# Fitting an antibody to ribosomal protein bS16

The surface this antibody covers runs across two helices, a strand and neighboring loops, mixing exposed hydrophobic side chains with glutamates and lysines. It belongs to bS16, a protein of the bacterial small ribosomal subunit.

Target sequence: MSASIKLARTGKKKYATYRIVVMDKRKKRNGSYIDKLGFYNPNVDPAVINIDEEKLKQWLKKGAVVSEGLQKLLKTDRSGRERVAVS

Starting antibody Fv: VH: QVQLVQSGAEVKKPGASVKVSCKASGYTFTNSYIHWVRQAPGQGLEWMGYINPNNGNTKYAQNFQDRVTMTRDTSISTAYMELSRLRSDDTAVYYCARASGRFGFLSGFGYWGQGTTVTVSS VL: DIVMSQSPSSLSASVGDRVTITCKSSQSILLVGLNINLLAWYQQKPGKSPKLLIYWWSRRASGVPDRFSGSGSGTDFTLTISSLQPEDFATYYCQQSWDGTTFGQGTKLEIK

Co-folded model of the target and the binder:
Amino acid sequence: MSASIKLARTGKKKYATYRIVVMDKRKKRNGSYIDKLGFYNPNVDPAVINIDEEKLKQWLKKGAVVSEGLQKLLKTDRSGRERVAVS
Amino acid sequence: QVQLVQSGAEVKKPGASVKVSCKASGYTFTNSYIHWVRQAPGQGLEWMGYINPNNGNTKYAQNFQDRVTMTRDTSISTAYMELSRLRSDDTAVYYCARASGRFGFLSGFGYWGQGTTVTVSS
Amino acid sequence: DIVMSQSPSSLSASVGDRVTITCKSSQSILLVGLNINLLAWYQQKPGKSPKLLIYWWSRRASGVPDRFSGSGSGTDFTLTISSLQPEDFATYYCQQSWDGTTFGQGTKLEIK
Repeated sequence: MSASIKLARTGKKKYATYRIVVMDKRKKRNGSYIDKLGFYNPNVDPAVINIDEEKLKQWLKKGAVVSEGLQKLLKTDRSGRERVAVS
Repeated sequence: QVQLVQSGAEVKKPGASVKVSCKASGYTFTNSYIHWVRQAPGQGLEWMGYINPNNGNTKYAQNFQDRVTMTRDTSISTAYMELSRLRSDDTAVYYCARASGRFGFLSGFGYWGQGTTVTVSS
Repeated sequence: DIVMSQSPSSLSASVGDRVTITCKSSQSILLVGLNINLLAWYQQKPGKSPKLLIYWWSRRASGVPDRFSGSGSGTDFTLTISSLQPEDFATYYCQQSWDGTTFGQGTKLEIK
């Protein structure tokens, strides 16, 4: 089974929040979540990031493909500092 | 700025328990796991386990599984490590540590407490 | 358990020397989905907490001087200090975080 890990947008039109989910690459979005890993709210300072690290690690070990949005989130969080996007 | 401040040194007898505290500041306490690492005199670093402060979930290293308990109190941003049935070879400096980034395992441990010396002697 | 084997266990060197410390994992520590090895390097001076130098096997932590570099492939990883400074005499540890956490046994770097 090919899987991807991505940010699934939720929340209101001007107040986006995200679930961090695992999906089957073949079965696109909506109704085909394989697993739920957490939640991301970039609208507050500091941003709220709740993730099951062990689940994330296990899916990454299996080679789940990481979406561009999640890669950015994972790769920018490295000094204990994070800038909240201003909109 | 991120800080982890630990409780003071302890002297214990074999068979007792010790509970070390780690007070976090400078970040949202529930956003990052707290890890515990010890170092016996003249020895290397030994990982003991972690706690997810958001939900209290823990993972312990196998050789501590039956003696260690990690807890937290989110109202005062403090993590605790309790080691029971102490032996003389539990004499060590005990550290709490946090990952550099938001996702614990990815970025190594960028933030460390000052260490708590626990001495176990008869 | 993943064993992290460091080599050498100690070494003596002079200021200005190039130093190489190696670390071998007993199995792969590659996160395939991100194409990164979950390998970090730490420096520790006596009586002090460890200081993170390198994570993701090759990426310098913030504030770490350019003379420190990490490299490796497969299960073999290397910390290099290109020109030793007086403040670099310390003990160095590698660490995996692919399955729990395991540190190497340490490498003590002493002044010659």

Every structure and outcome here is computed, with no binding experiment behind it. Antibody residues carry H: for the heavy chain or L: for the light chain and are numbered sequentially along each; target residues have no prefix. Each candidate is compared with the template, the best design so far.

## What do L to D at position L:31 and R to G at position L:59 do?

This candidate is expected to be a weaker binder, so the template stays. L:L31 rests against L60 and K61, whereas aspartate keeps only L60, and the repositioned loop loses a backbone hydrogen bond there. Acid may suit this hydrophobic spot poorly. Removing L:R59 ends a like-charge encounter with R78, but the two effects cannot be separated.

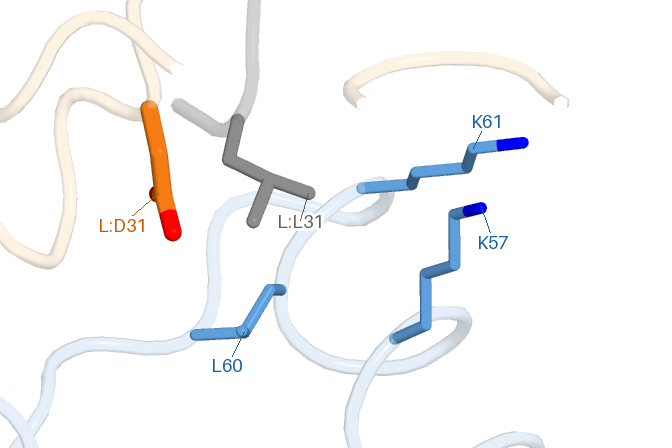
L to D at position L:31, with the old side chain gray, the new one orange and target residues K57, L60 and K61 blue. Here and below, any dashes link polar atoms that lie close in one sampled model; the text goes by what most predictions agree on, which may be fewer bonds.

## How about N to V at position H:31 and F to N at position H:105?

Predicted binding is about the same, and neither substitution is kept. Valine gives up a hydrogen bond to the A47 backbone. H:F105 lies against E53, L56, K57 and L60, while asparagine only grazes E53 in an altered pose. The contacts do not explain why these losses cost so little.

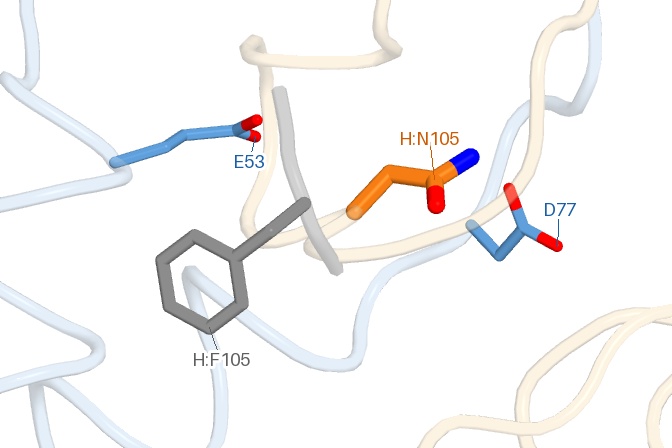
F to N at position H:105 near E53 and D77, with the old binder overlaid on the new pose.

## What comes of Y to R at position H:33 and L to M at position L:34?

Expected affinity holds level, and the template stands. H:R33 trades a hydrogen bond to the E53 backbone for salt bridges with E53 and E54, but H:K59 loses its own bridge to E54. Methionine keeps leucine's contacts with L60, V66 and L74 and adds K75. Gains and losses plausibly cancel.

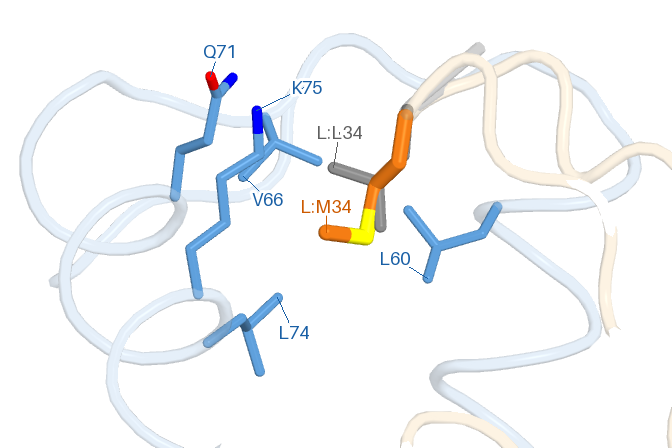
L to M at position L:34 among L60, V66, Q71, L74 and K75.

## How do K to Y at position H:59 and G to L at position L:33 fare?

The pair is expected to bind comparably and is set aside. Tyrosine forfeits the E54 salt bridge. Leucine meets G63 and V65, replacing glycine's backbone hydrogen bond to L60 with packing.

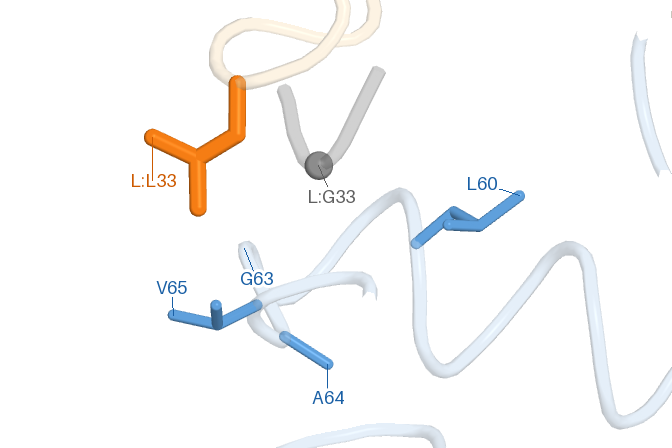
G to L at position L:33 beside L60, G63, A64 and V65.

## What about R to M at position H:102 and D to Q at position L:99?

No real change in affinity is predicted, so the template remains. Methionine loses arginine's E82 salt bridge and A47 hydrogen bond, but still touches I49 and reaches R78. Nonpolar contact may be enough here. Either residue at L:99 only brushes K61.

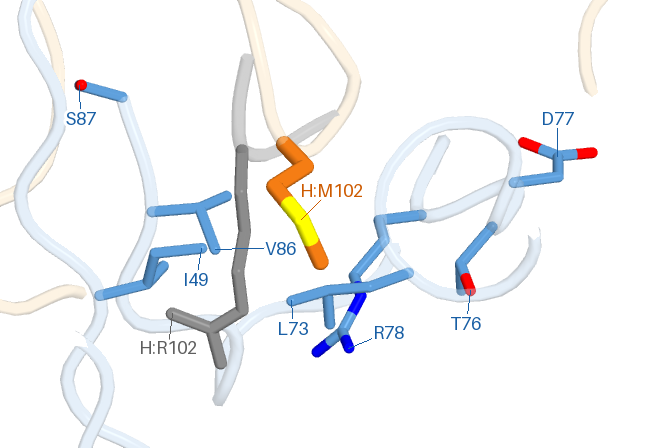
R to M at position H:102, with target residues including I49, L73, D77 and R78.

## What follows from N to S at position H:54 and G to L at position L:33?

Modelled binding stays level, and both are dropped. Serine, like asparagine, hardly reaches N50. L:L33 again exchanges the L60 hydrogen bond for contact with G63 and V65.

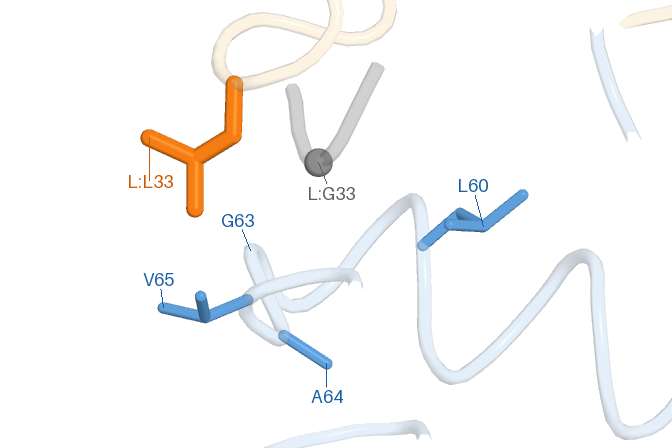
G to L at position L:33, shown with L60, G63, A64 and V65.

## How about V to H at position L:32 and G to L at position L:33?

This candidate is expected to match the template and does not replace it. Histidine loses valine's G63 contact and finds no lasting partner, while leucine repeats its trade. Across three pairings, L:L33 looks tolerated without being useful.

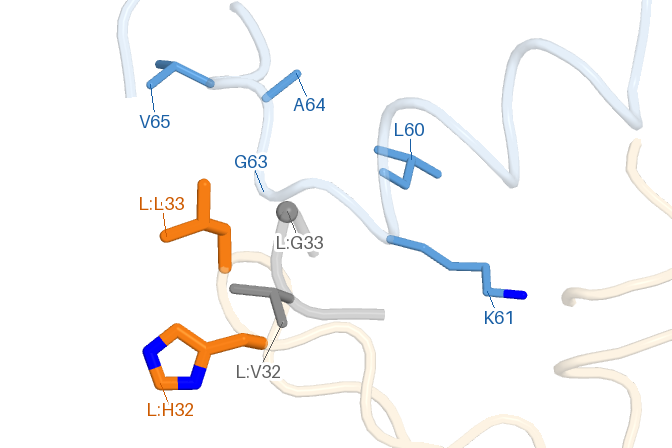
V to H at position L:32 and G to L at position L:33 near L60, K61, G63 and V65.

## What do L to E at position L:31 and Y to Q at position L:55 do?

A weaker binder is expected, and the template is retained. Glutamate keeps leucine's L60 contact but loses K61, and the loop's backbone hydrogen bond to L60 disappears. The framework glutamine skims D77, where tyrosine has no lasting contact. The echo of the aspartate candidate suggests that acid at L:31 unsettles the loop, though neither acid is tested alone.

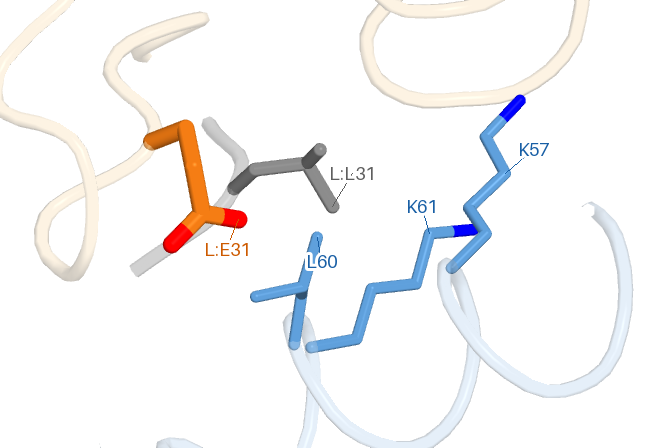
L to E at position L:31 beside K57, L60 and K61.

## How do G to S at position H:104 and L to F at position L:31 fare?

Predicted strength is essentially unchanged, so neither carries forward. Serine keeps the backbone hydrogen bond to E53 and adds one from its side chain. Phenylalanine leaves K61 to lie against L60, V66 and L74, consistent with L:31 accepting hydrophobic groups. Losses elsewhere, including the E82 salt bridge, may offset these gains.

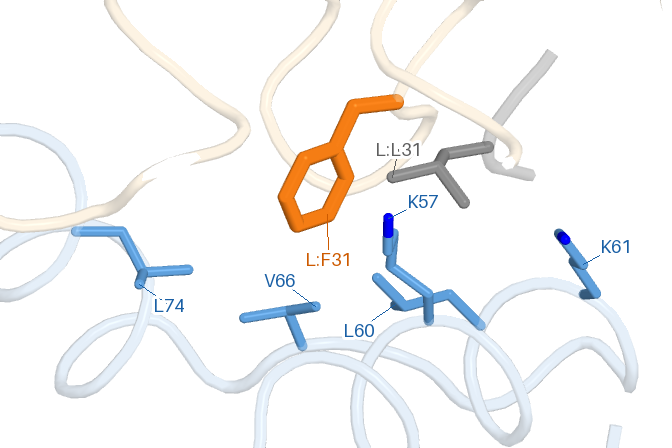
L to F at position L:31 with K57, L60, K61, V66 and L74.

## What comes of L to P at position H:106 and G to S at position L:33?

The result is expected to be a stronger binder and becomes the template. Proline abandons leucine's L74 contact and sits lightly by E53 and K57. Serine hydrogen-bonds to the A64 backbone in place of glycine's bond to L60. The antibody resettles, with H:Y33 bonding to D52 and L:L34 reaching Q71. Both substitutions restrict backbone freedom, which may favor this arrangement, but neither can claim the credit alone.

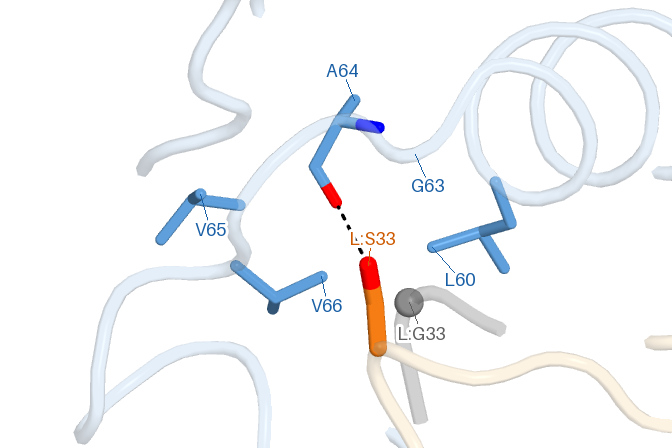
G to S at position L:33 near L60, G63, A64, V65 and V66.

## What about Y to N at position H:27 and L to W at position L:38?

Binding is predicted to weaken against the new template, and both are discarded. Asparagine loses tyrosine's contact with E82. Tryptophan meets K57 as leucine does, but the antibody moves, separating H:F103 from L74 and L:S33 from A64. Either lost packing or added bulk could be responsible.

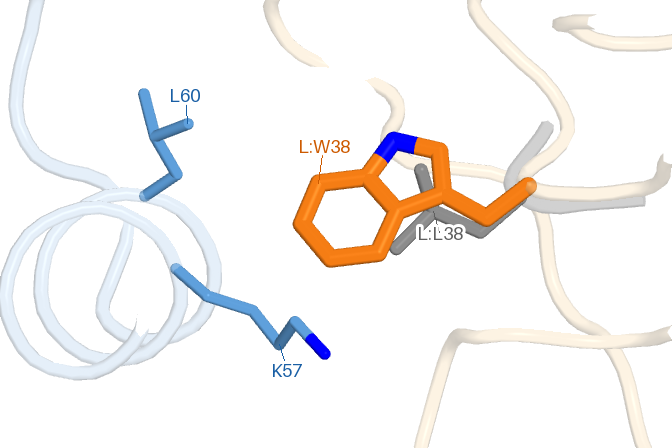
L to W at position L:38 beside K57 and L60.

## What follows from N to Y at position H:52 and V to P at position L:32?

A stronger binder is expected, and both substitutions join the template. Tyrosine lies against D52, replacing asparagine's hydrogen bond. Proline reaches L60, whereas valine has no stable partner in the preceding template. In the adjusted pose, L:S33 switches from the A64 backbone to that of V66, L:L31 meets K57 and H:P106 settles against E53. A closer overall fit may explain the pair's gain.

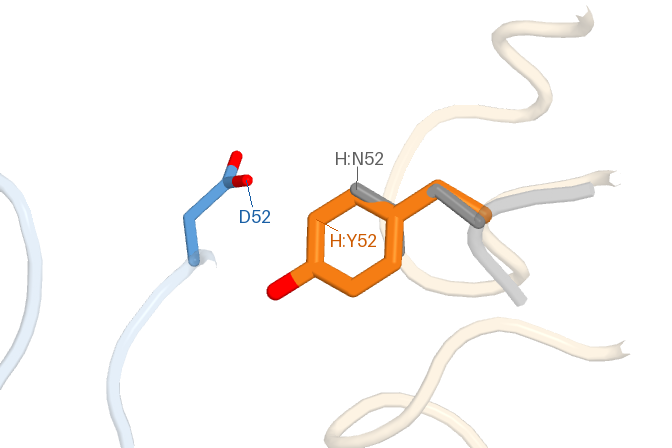
N to Y at position H:52 next to D52.

## How do W to F at position L:98 and T to V at position L:101 fare?

Expected affinity stays about level, leaving the template in place. Although the antibody moves, phenylalanine preserves tryptophan's packing and backbone hydrogen bond with K61, so a smaller ring seems sufficient. Neither residue at L:101 engages the target consistently.

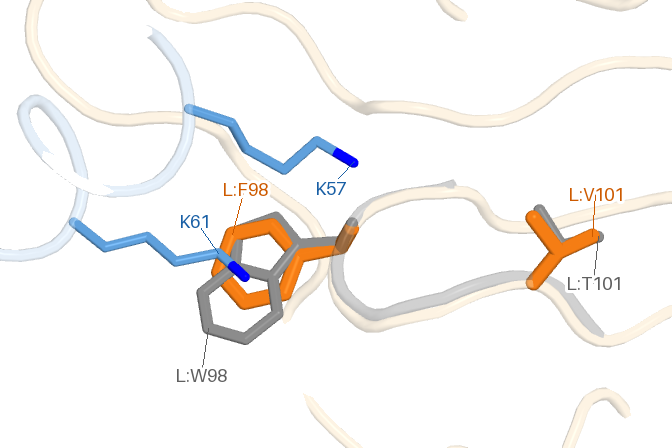
W to F at position L:98 and T to V at position L:101, with K57 and K61.

## What do S to F at position H:32 and W to F at position L:98 do?

This pair is also expected to bind about as well as the template and is not adopted. H:32 lacks a lasting target contact before and after, and L:F98 again maintains the K61 interactions through a change in pose.

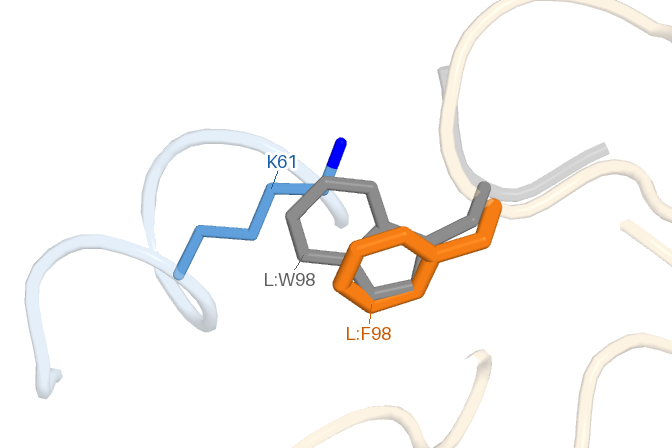
W to F at position L:98 beside K61.

## How about F to L at position H:105 and W to F at position L:98?

The candidate is expected to be a weaker binder, so the template stays. Both positions keep their partners, L56 and K61 respectively, yet the antibody slips: L:L31 loses K57, L:P32 loses L60 and L:S33 returns from V66 to A64. Since L:F98 is tolerated in other pairings, suspicion falls on H:L105. Any need for a ring there would depend on context, however, because asparagine is tolerated in the starting template.

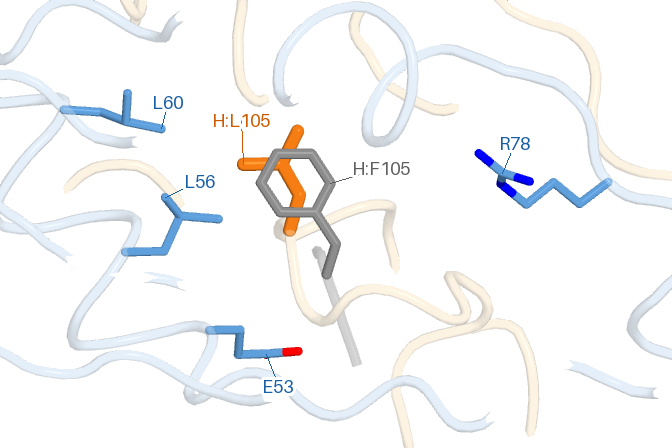
F to L at position H:105 among E53, L56, L60 and R78.

## The design with H:Y52, H:P106, L:P32 and L:S33

The best design combines L to P at position H:106 and G to S at position L:33 with N to Y at position H:52 and V to P at position L:32. It is expected to be a far stronger binder than the start, though its modelled interface carries only moderate confidence.

Final sequence: VH: QVQLVQSGAEVKKPGASVKVSCKASGYTFTNSYIHWVRQAPGQGLEWMGYIYPNNGNTKYAQNFQDRVTMTRDTSISTAYMELSRLRSDDTAVYYCARASGRFGFPSGFGYWGQGTTVTVSS VL: DIVMSQSPSSLSASVGDRVTITCKSSQSILLPSLNINLLAWYQQKPGKSPKLLIYWWSRRASGVPDRFSGSGSGTDFTLTISSLQPEDFATYYCQQSWDGTTFGQGTKLEIK

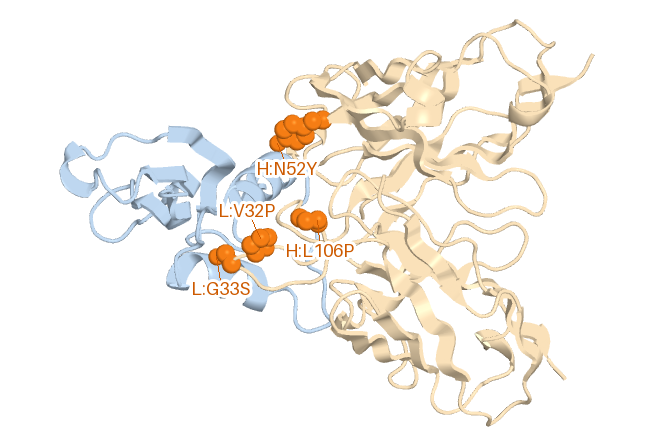
The whole final complex, with the target pale blue, the antibody pale orange and the substituted side chains as orange spheres.

## What bS16 wants from a binder

On the light chain, the predictions favor a hydrophobic loop over L60, built from L:L31, L:P32 and L:L34, with the last extending to V66, Q71, L74 and K75. Within it, small polar L:S33 bonds to the V66 backbone. An aromatic residue at L:98, tryptophan or phenylalanine, covers K61.

On the heavy chain, they favor tyrosines at H:33, H:50 and H:52 across the acidic stretch from D52 to E54. H:F103 covers I49, L73 and L74, H:F105 meets L56, and H:P106 rests against E53 and K57. H:R102 supplies a salt bridge to D77.

The predictions argue against acid at L:31, against pairing H:N27 with L:W38, and against leucine at H:105 alongside L:F98 in the final arrangement. Because the substitutions come in pairs, these single-position preferences remain inferences.